The target was a lipoprotein from Chromobacteriaceae.

Target sequence: MKKLAALAVLPLIACSKFHGETWTATKDMPAFEQANDDLRNPVFTIKQGEACTPLDESVQKVYAYTKVRCSNKEGWVVDDAFQK

Starting nanobody (VHH), numbered sequentially along the chain: QVQLQESGGGLVQAGGSLRLSCAASGTTYSIQPMGWYRQAPGKEREFVAAINRGGSTEYADSVKGRFTISRDNAKNTVYLQMNSLKPEDTAVYYCAVLATRRGGRSASVYWGQGTQVTVSS

The two are predicted to dock like this:
Amino acid sequence: MKKLAALAVLPLIACSKFHGETWTATKDMPAFEQANDDLRNPVFTIKQGEACTPLDESVQKVYAYTKVRCSNKEGWVVDDAFQK
Amino acid sequence: QVQLQESGGGLVQAGGSLRLSCAASGTTYSIQPMGWYRQAPGKEREFVAAINRGGSTEYADSVKGRFTISRDNAKNTVYLQMNSLKPEDTAVYYCAVLATRRGGRSASVYWGQGTQVTVSS
């Protein structure tokens, strides 16, 4: 029996899903303070044509949210109307 | 696709009242919440009020105590009763709904074409 121990040491790279991309909003969309399935009280409205950077994702019981930064404001969106 | 029909805007003197209506149609989507936003010239579109299917409401601080949102779930219609109107309430008012496909985890926002509310002093 031949035992070949080829140990390939691959670096473990903890990668964010997002890498500083710029998304352009294709319509006005509400952005929320919390990813909590409550869509009644946005903290701001993203304007059509506004540039935003995706930062994070959160999958809740009802909705899948994306956290975005648009200029100096951050919020969670459930509408994915961006040109990426 | 959701279609929105707004009505009830107009010109009113300060201290007066208006009632806005918005009917949503043309979809098998779940619609929650329904609400109102407004945009004055040169300003960003801002939140006014929203109501979920169960009747829970949220209001912008600037309209609390003067505006009342309500909905008729059977008609998919949202209403905004605006009392004690001020010149700073002058804006185009947009109905907004968030519609979710059955089994979907994202919600698409749909906007009405807007109705002008003008409050003269």
């Amino acid at each position: 029996m031949k035992k070949l121990a080829a140990l390939a040491v691959l670096p473990l790279i903890a990668c964010s899903k997002f890498h500083g991309e710029t998304w352009t909003a294709t319509k006005d969309m509400p952005a929320f303070e919390q990813a909590n399935d409550d869509l009644r009280n946005p903290v701001f409205t993203i304007k059509q044509g506004e540039a935003c950077t995706p930062l994070d994702e959160s999958v809740q019981k009802v909705y899948a949210y994306t956290k975005v930064r648009c200029s100096n404001k951050e919020g969670w969106v459930v509408d994915d109307a961006f040109q990426k | 696709q959701v279609q929105l029909q707004e009505s009830g805007g107009g010109l009113v003197q300060a201290g007066g009242s208006l009632r806005l209506s918005c009917a949503a149609s043309g979809t098998t989507y779940s619609i929650q919440p329904m609400g109102w936003y407004r945009q004055a010239p040169g300003k960003e579109r801002e939140f006014v009020a929203a109501i979920n299917r169960g009747g829970s409401t949220e209001y912008a601080d600037s309209v609390k105590g003067r505006f009342t949102i309500s909905r008729d779930n059977a008609k998919n219609t949202v209403y905004l009763q605006m009392n004690s109107l001020k010149p700073e309430d002058t804006a185009v008012y947009y109905c907004a709904v968030l519609a979710t496909r059955r089994g979907g985890r994202s919600a698409s926002v749909y906007w009405g074409q807007g109705t002008q509310v003008t409050v003269s002093s």

All structures and binding outcomes here were computed predictions of the interface, with no experimental measurement behind them.

The first candidate carried Pro33Arg in the binder's CDR1, and predicted affinity fell sharply. Pro33 had rested against Leu39 and Arg40 of the target, whereas the arginine variant could not be placed reliably at all. A long, positively charged side chain was probably a poor substitute for a compact ring right beside a target arginine.

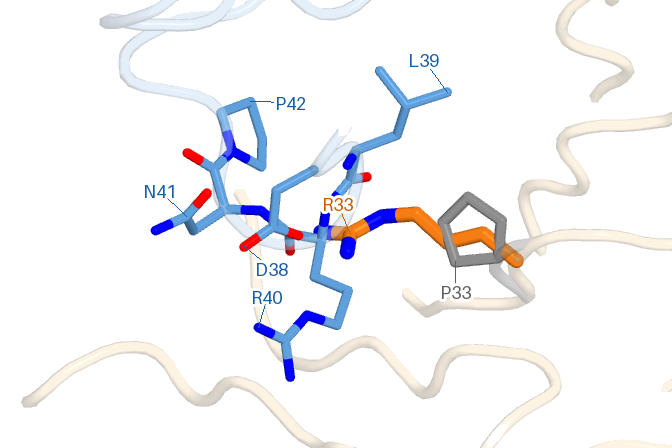
Pro33Arg overlaid on the baseline pose, with the old side chain in gray, the new one in orange and target residues Asp38 to Pro42 in blue. In every panel, a dashed line is a polar contact in that particular model; the text counts only contacts that most of the models share.

Gln32Tyr in CDR1, paired with Ser56Asp in CDR2, scored far below the baseline. Both original residues were peripheral, with Gln32 grazing target Leu39 and Tyr63 and Ser56 just reaching target Arg40. The variant had no dependable binding mode, which such marginal contacts did not explain, and neither change could be singled out.

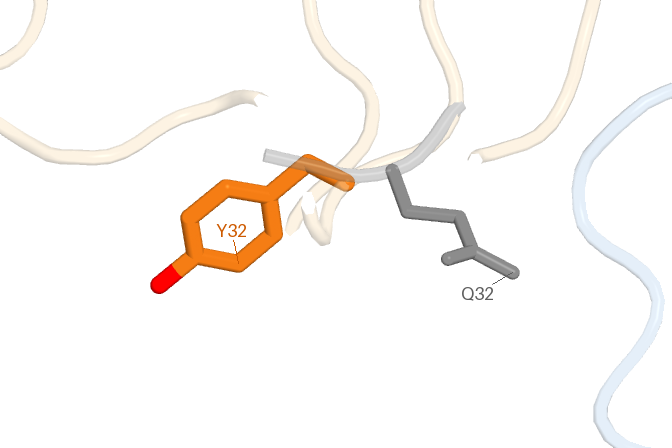
Gln32Tyr overlaid on the baseline pose, with no target residue near enough to be drawn.

Glu58Lys, in CDR2, was predicted to impair binding severely. Glu58 had lain against target Arg40 and Asn41 and formed a salt bridge with the arginine. With lysine there, no convincing complex emerged, plausibly because reversing the charge turned an attraction into a repulsion.

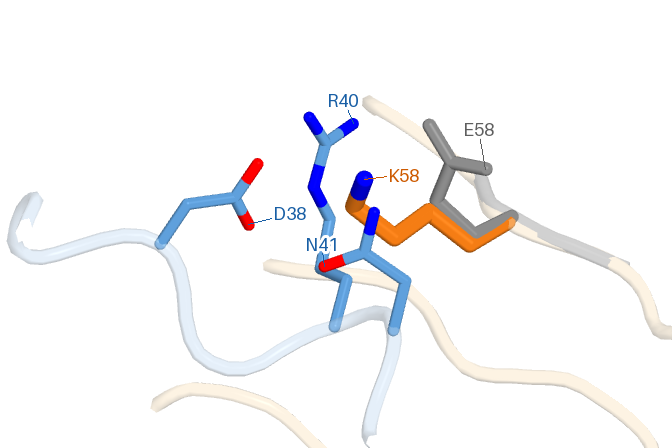
Glu58Lys on the baseline pose, beside target Asp38, Arg40 and Asn41.

Combining Ser56Tyr in CDR2 with Ala107Ser in CDR3 gave a much lower predicted affinity. While Ser56 had only brushed target Arg40, Ala107 had nestled against target Tyr63 and Val78, with a main-chain hydrogen bond to the valine. The variant's position on the target was uncertain. A hydroxyl may have suited that largely nonpolar spot poorly, but the added bulk at binder position 56 could equally have been responsible.

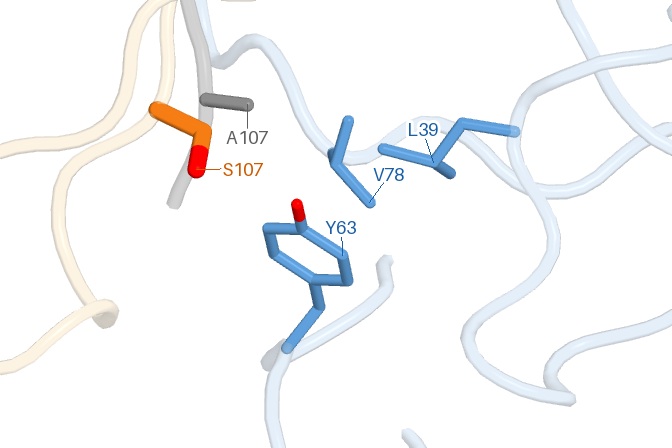
Ala107Ser on the baseline pose, near target Leu39, Tyr63 and Val78.

The CDR3 change Arg105Ser was computed to be strongly unfavorable. Arg105 had hydrogen-bonded to the target backbone at Gln60 and Lys61, leaned on target Tyr63, and paired its own backbone with that of target Ala64. The serine variant yielded no reliable complex. Serine could in principle have kept the main-chain bond, so the loss probably reflected the reach and hydrogen-bond donors of the arginine side chain.

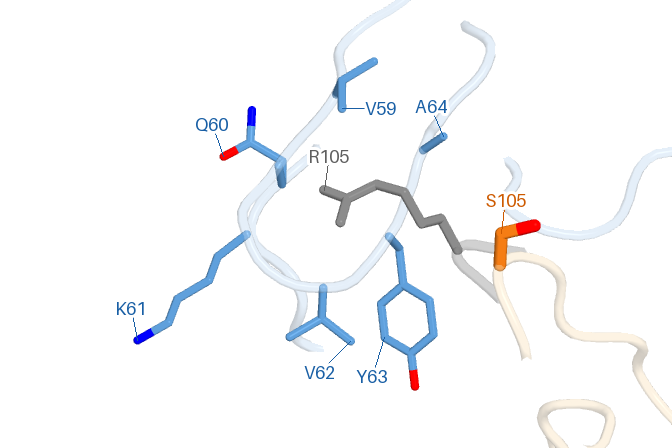
Arg105Ser on the baseline pose, along target residues Val59 to Ala64.

With Leu98Asn and Ala107Thr together in CDR3, predicted affinity dropped steeply. Leu98 had touched target Leu39, and Ala107 had met target Tyr63 and Val78, but the variant's contacts could not be assigned with confidence. A polar amide beside a leucine and a branched side chain in place of a methyl group were both plausible liabilities, though the pairing did not separate them.

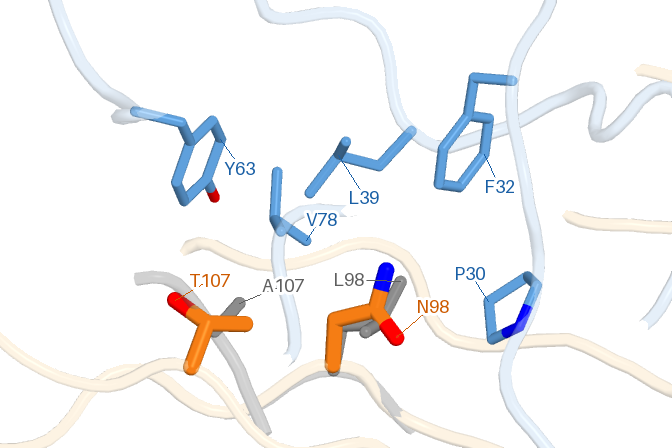
Leu98Asn and Ala107Thr on the baseline pose, with target Pro30, Phe32, Leu39, Tyr63 and Val78.

With Glu58Asp and Leu98Phe together, predicted affinity rose. Where leucine had reached only target Leu39, Phe98 spread across a hydrophobic patch formed by target Pro30, Phe32, Leu39 and Val78. The shorter Asp58 stayed against target Asn41 but gave up the salt bridge to target Arg40. In the binder's framework, Tyr37 and Trp111 picked up contact with target Pro30, as did Arg45 with target Thr45, while binder Ala107 lost its main-chain bond to target Val78.

The broad aromatic ring looked the likelier source of the gain, although this candidate alone could not establish that. Both changes were carried forward into the new baseline.

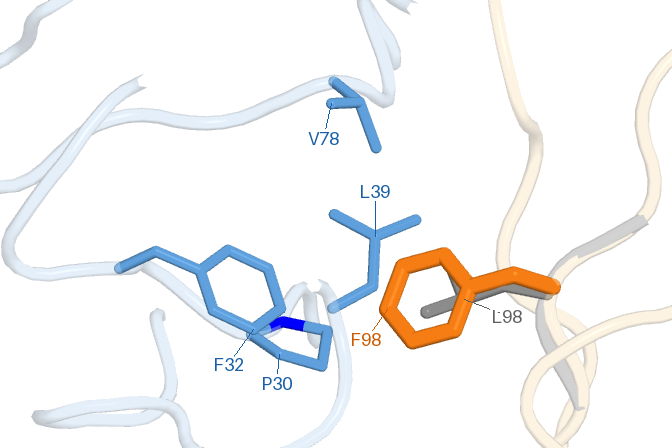
Leu98Phe among target Pro30, Phe32, Leu39 and Val78.

Pro33Gly, together with Asn52Asp in CDR2, scored far below this baseline. Pro33 had been in contact with target Leu39 and Asn52 with target Arg40, and without them the nanobody found no well-defined position. Glycine may have loosened a loop that proline had stiffened. An aspartate near an arginine might have seemed attractive, but its own effect could not be read from the pair.

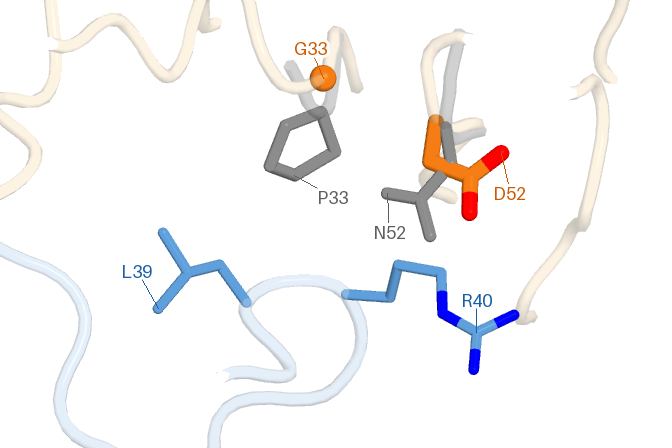
Pro33Gly and Asn52Asp on the baseline pose, next to target Leu39 and Arg40.

Val109Phe, in CDR3, was predicted to improve binding. Like the valine, Phe109 used its backbone to hydrogen-bond with target Lys27 and Asp79, and it kept contact with target Pro30 while losing target Met29. Elsewhere, binder Ser56 gained a hydrogen bond to target Arg40, binder Ala107 recovered its main-chain bond to target Val78, and binder Glu44 switched its salt bridge from target Lys73 to Lys47. Binder Tyr37 left target Pro30, and binder Arg45 lost its salt bridge with target Asp28.

Aromatic rings often sit well against proline, but the local contacts did not by themselves explain the gain, which may have come from a wider settling of the interface. Phe109 joined Asp58 and Phe98 in the baseline.

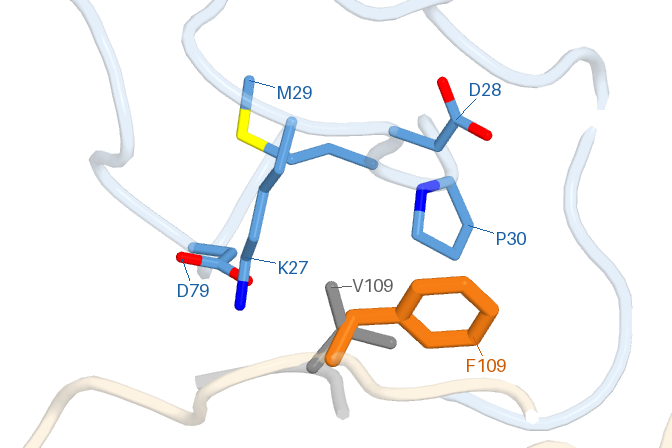
Val109Phe beside target Lys27, Asp28, Met29, Pro30 and Asp79.

Phe98Ala with Ala107His was computed to be highly unfavorable, and the resulting complex was too uncertain to interpret. One change removed the ring that had covered target Pro30, Phe32, Leu39 and Val78, while the other put a bulky, polar ring where a methyl group had met target Tyr63. Either an empty space or a crowded one could have accounted for the loss.

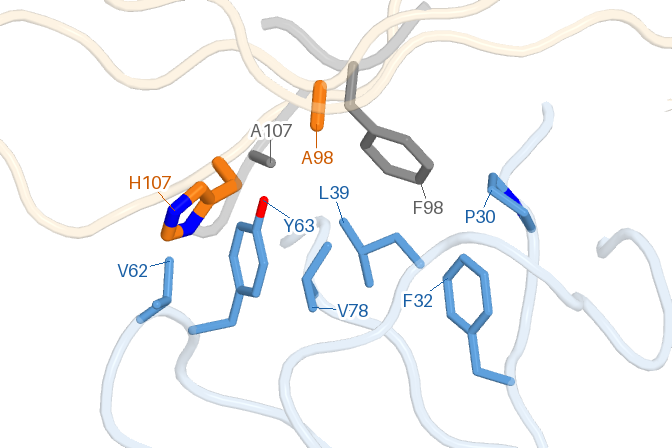
Phe98Ala and Ala107His, with target Pro30, Phe32, Leu39, Val62, Tyr63 and Val78.

For the candidate bearing Gln32Tyr and Asp58Thr, predicted affinity was much lower. In the current baseline, Asp58 lay against both Arg40 and Asn41 of the target and hydrogen-bonded to the latter. Thr58 kept the contacts without the bond, and Tyr32 merely skimmed target Tyr63. Binder Ser56 and Thr57 also lost their hydrogen bonds to target Arg40, and binder Phe47 came away from target Asn41. The unraveling of this polar network suggested a cost at position 58, though a contribution from Tyr32 could not be excluded.

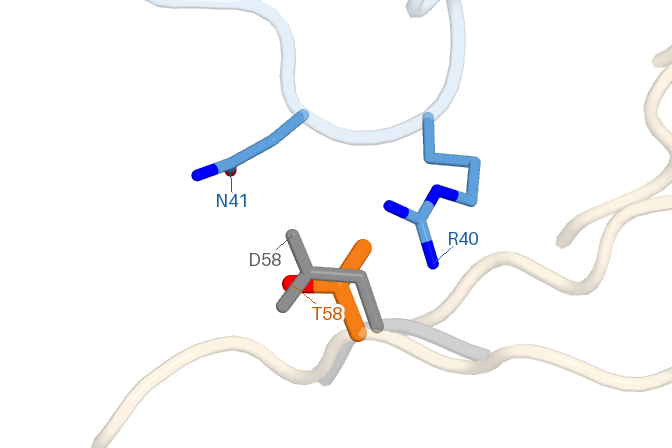
Asp58Thr beside target Arg40 and Asn41.

Phe98Ile on its own scored far below the baseline. Of the hydrophobic patch that phenylalanine had spanned, isoleucine reached only target Leu39, and the nanobody shifted on the target. Binder Pro33 pulled away from target Leu39 and Arg40, and binder Glu44 traded target Lys47 for Lys73. A new hydrogen bond from binder Tyr37 to the backbone of target Leu39 and a restored salt bridge from binder Arg45 to target Asp28 did not compensate. Hydrophobic character alone seemed insufficient without the breadth of a flat ring.

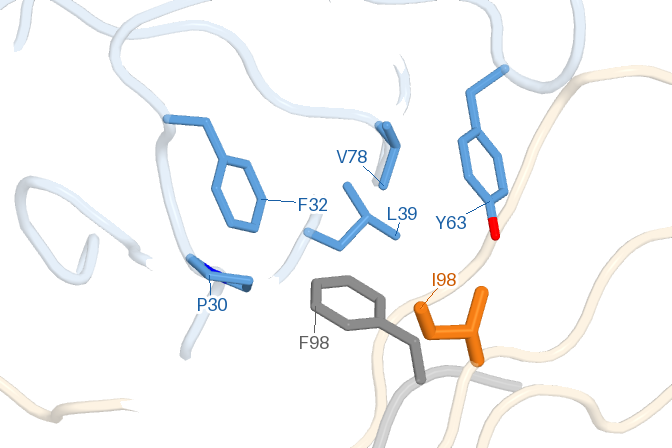
Phe98Ile among target Pro30, Phe32, Leu39, Tyr63 and Val78.

With Asp58Leu, predicted affinity fell, though less steeply. Leucine, close to aspartate in shape, still lay against target Arg40 and Asn41, but its side chain could not hydrogen-bond to the asparagine. Binder Phe47 also lost contact with target Pro42. This single change suggested that the carboxylate contributed something beyond filling space on this polar stretch of the target.

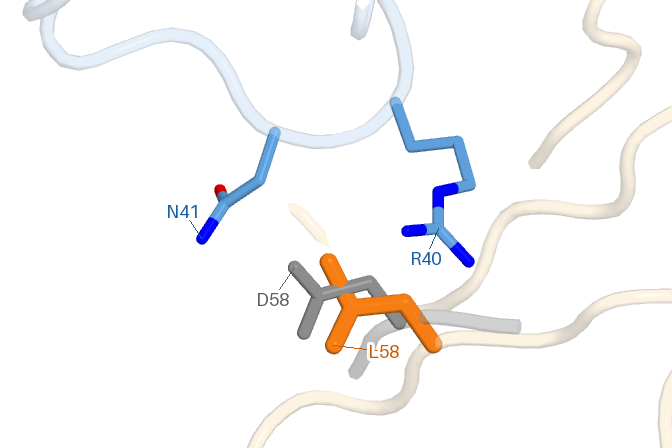
Asp58Leu next to target Arg40 and Asn41.

Phe98Leu, a return to the starting residue, was predicted to impair binding greatly. Without the ring across target Pro30, Phe32, Leu39 and Val78, no trustworthy arrangement of the two proteins remained. Since binder Asp58 and Phe109 were still present, this isolated the value of Phe98 in the current baseline and supported its part in the earlier paired gain. Leucine may have been tolerated at the start because other contacts, such as the salt bridge from binder Glu58, shared the load.

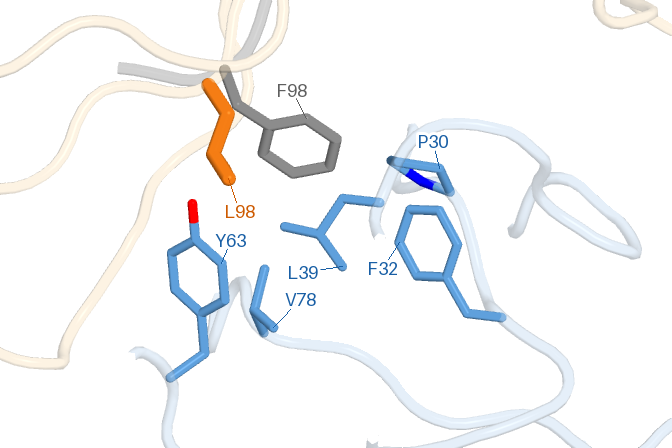
Phe98Leu with target Pro30, Phe32, Leu39, Tyr63 and Val78.

Pro33Ile brought a large fall in predicted affinity. Proline had sat snugly against target Leu39 and Arg40, whereas isoleucine only grazed them. Target Arg40 also lost its contact with binder Asn52 and its hydrogen bond with binder Ser56, and binder Arg105 came off target Tyr63. That a larger nonpolar residue made poorer contact pointed to proline's shape, or its hold on the loop backbone, as the useful property.

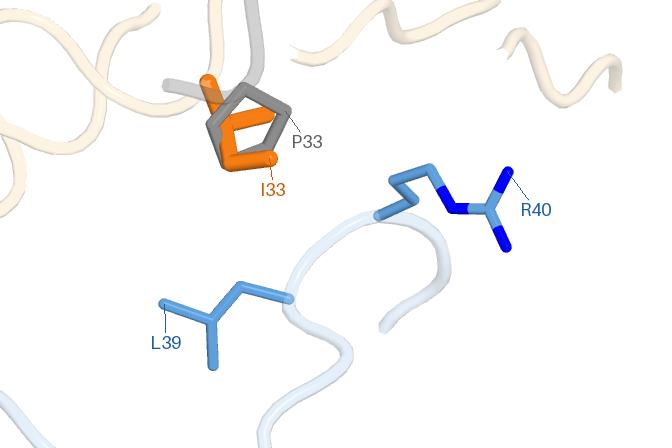
Pro33Ile beside target Leu39 and Arg40.

The change Phe109Trp was computed to be strongly unfavorable. Phe109 had rested on target Pro30 with its backbone bonded to target Lys27 and Asp79, but the tryptophan variant had no clear binding mode. The larger double ring may not have fitted while those main-chain bonds stayed in place.

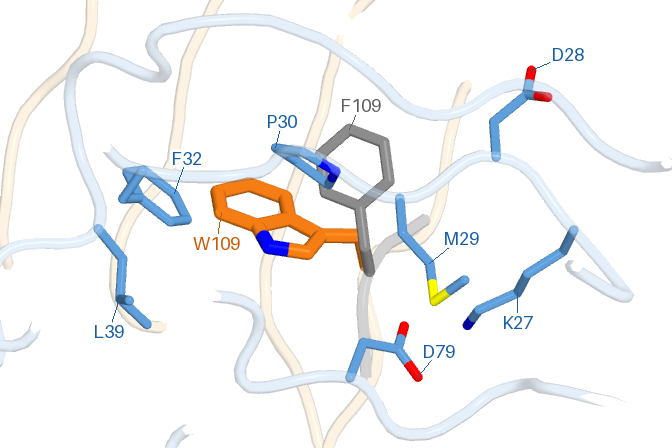
Phe109Trp on the baseline pose, near target Lys27 to Pro30, Phe32, Leu39 and Asp79.

A candidate combining Gln32Tyr and Pro33Met scored far below the baseline. Gln32 had been at the fringe of the interface and Pro33 firmly against target Leu39 and Arg40, and with both replaced the nanobody's placement became unreliable. A cost from losing proline would have agreed with the other results at position 33. However, every candidate containing Tyr32 had also fared poorly, and that change was never tested alone.

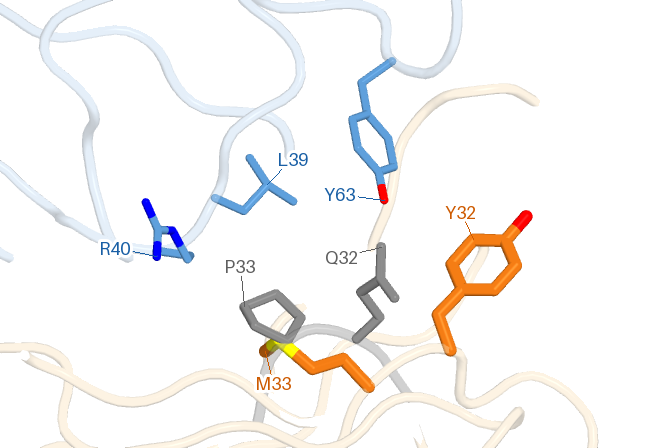
Gln32Tyr and Pro33Met, with target Leu39, Arg40 and Tyr63.

With Ala107Met alone, predicted affinity was far lower. Alanine had touched target Tyr63 while its backbone paired with target Val78, and methionine left no credible complex. A bond between main chains requires a close approach, which probably left little room for a long side chain, even a nonpolar one.

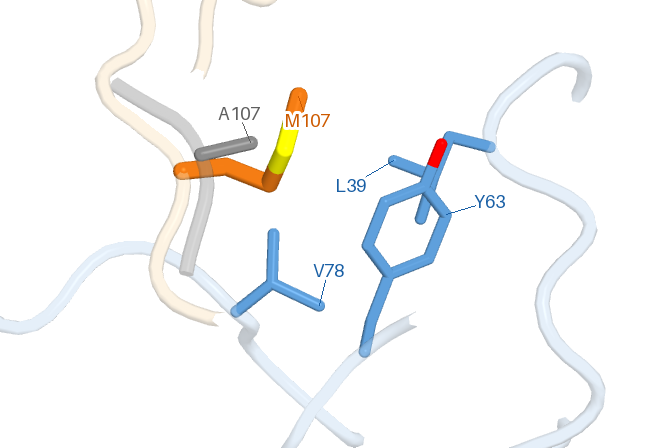
Ala107Met near target Leu39, Tyr63 and Val78.

Pro33Asp together with Asn52Asp was predicted to impair binding severely. Both original residues had touched target Arg40, yet neither aspartate formed a salt bridge with it. Asp33 kept only target Leu39, and Asp52 made no lasting contact with the target. Binder Ser56 lost its bond to target Arg40 and binder Glu44 its salt bridge to target Lys47, although binder Ala107 gained contact with target Val78. The two changes could not be separated, but opposite charge appeared to be of little use without suitable geometry.

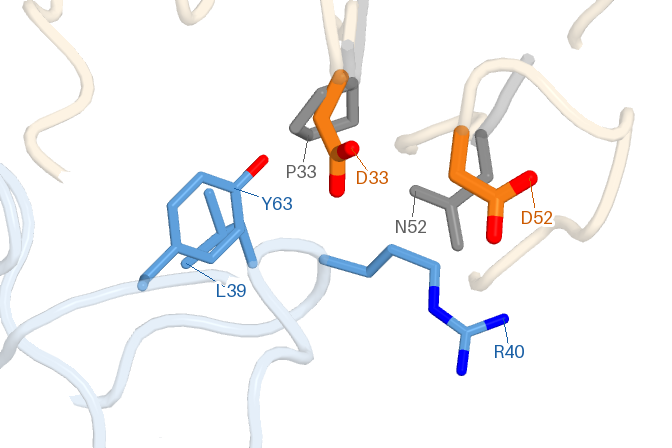
Pro33Asp and Asn52Asp, with target Leu39, Arg40 and Tyr63.

The best design overall carried Glu58Asp, Leu98Phe and Val109Phe. It scored far above the starting nanobody, and its interface was predicted with confidence.

Final sequence: QVQLQESGGGLVQAGGSLRLSCAASGTTYSIQPMGWYRQAPGKEREFVAAINRGGSTDYADSVKGRFTISRDNAKNTVYLQMNSLKPEDTAVYYCAVFATRRGGRSASFYWGQGTQVTVSS

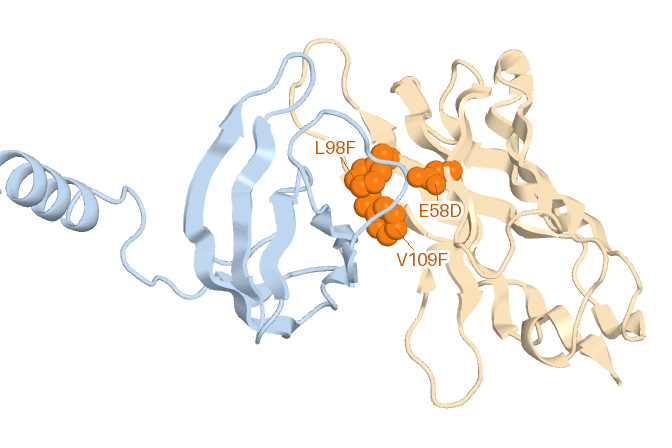
The final complex, with the target in pale blue, the binder in pale orange and the side chains of binder Asp58, Phe98 and Phe109 as orange spheres.

Taken together, the predictions favored a binder with two phenylalanines in CDR3, one at position 98 covering target Pro30, Phe32, Leu39 and Val78, and one at 109 against target Pro30. In the same loop they favored a small alanine at 107, close to target Tyr63 and Val78, and a long arginine at 105, reaching the target backbone at Gln60 and Lys61. Around target Leu39 to Asn41, the preferred binder residues were proline at 33 and a hydrogen-bonding aspartate at 58, although aspartate was never compared with glutamate in isolation. Binder Asn52 and Ser56 helped surround target Arg40 but were changed only in pairs, and the framework contacts from Tyr37, Glu44, Phe47 and Trp111 went untested.

The computed results argued against aliphatic side chains at binder position 98, tryptophan at 109, added bulk at 107, a short side chain at 105, a positive or nonpolar residue at 58, and replacing Pro33. They also gave no support to adding acidic residues around target Arg40 on the strength of charge alone.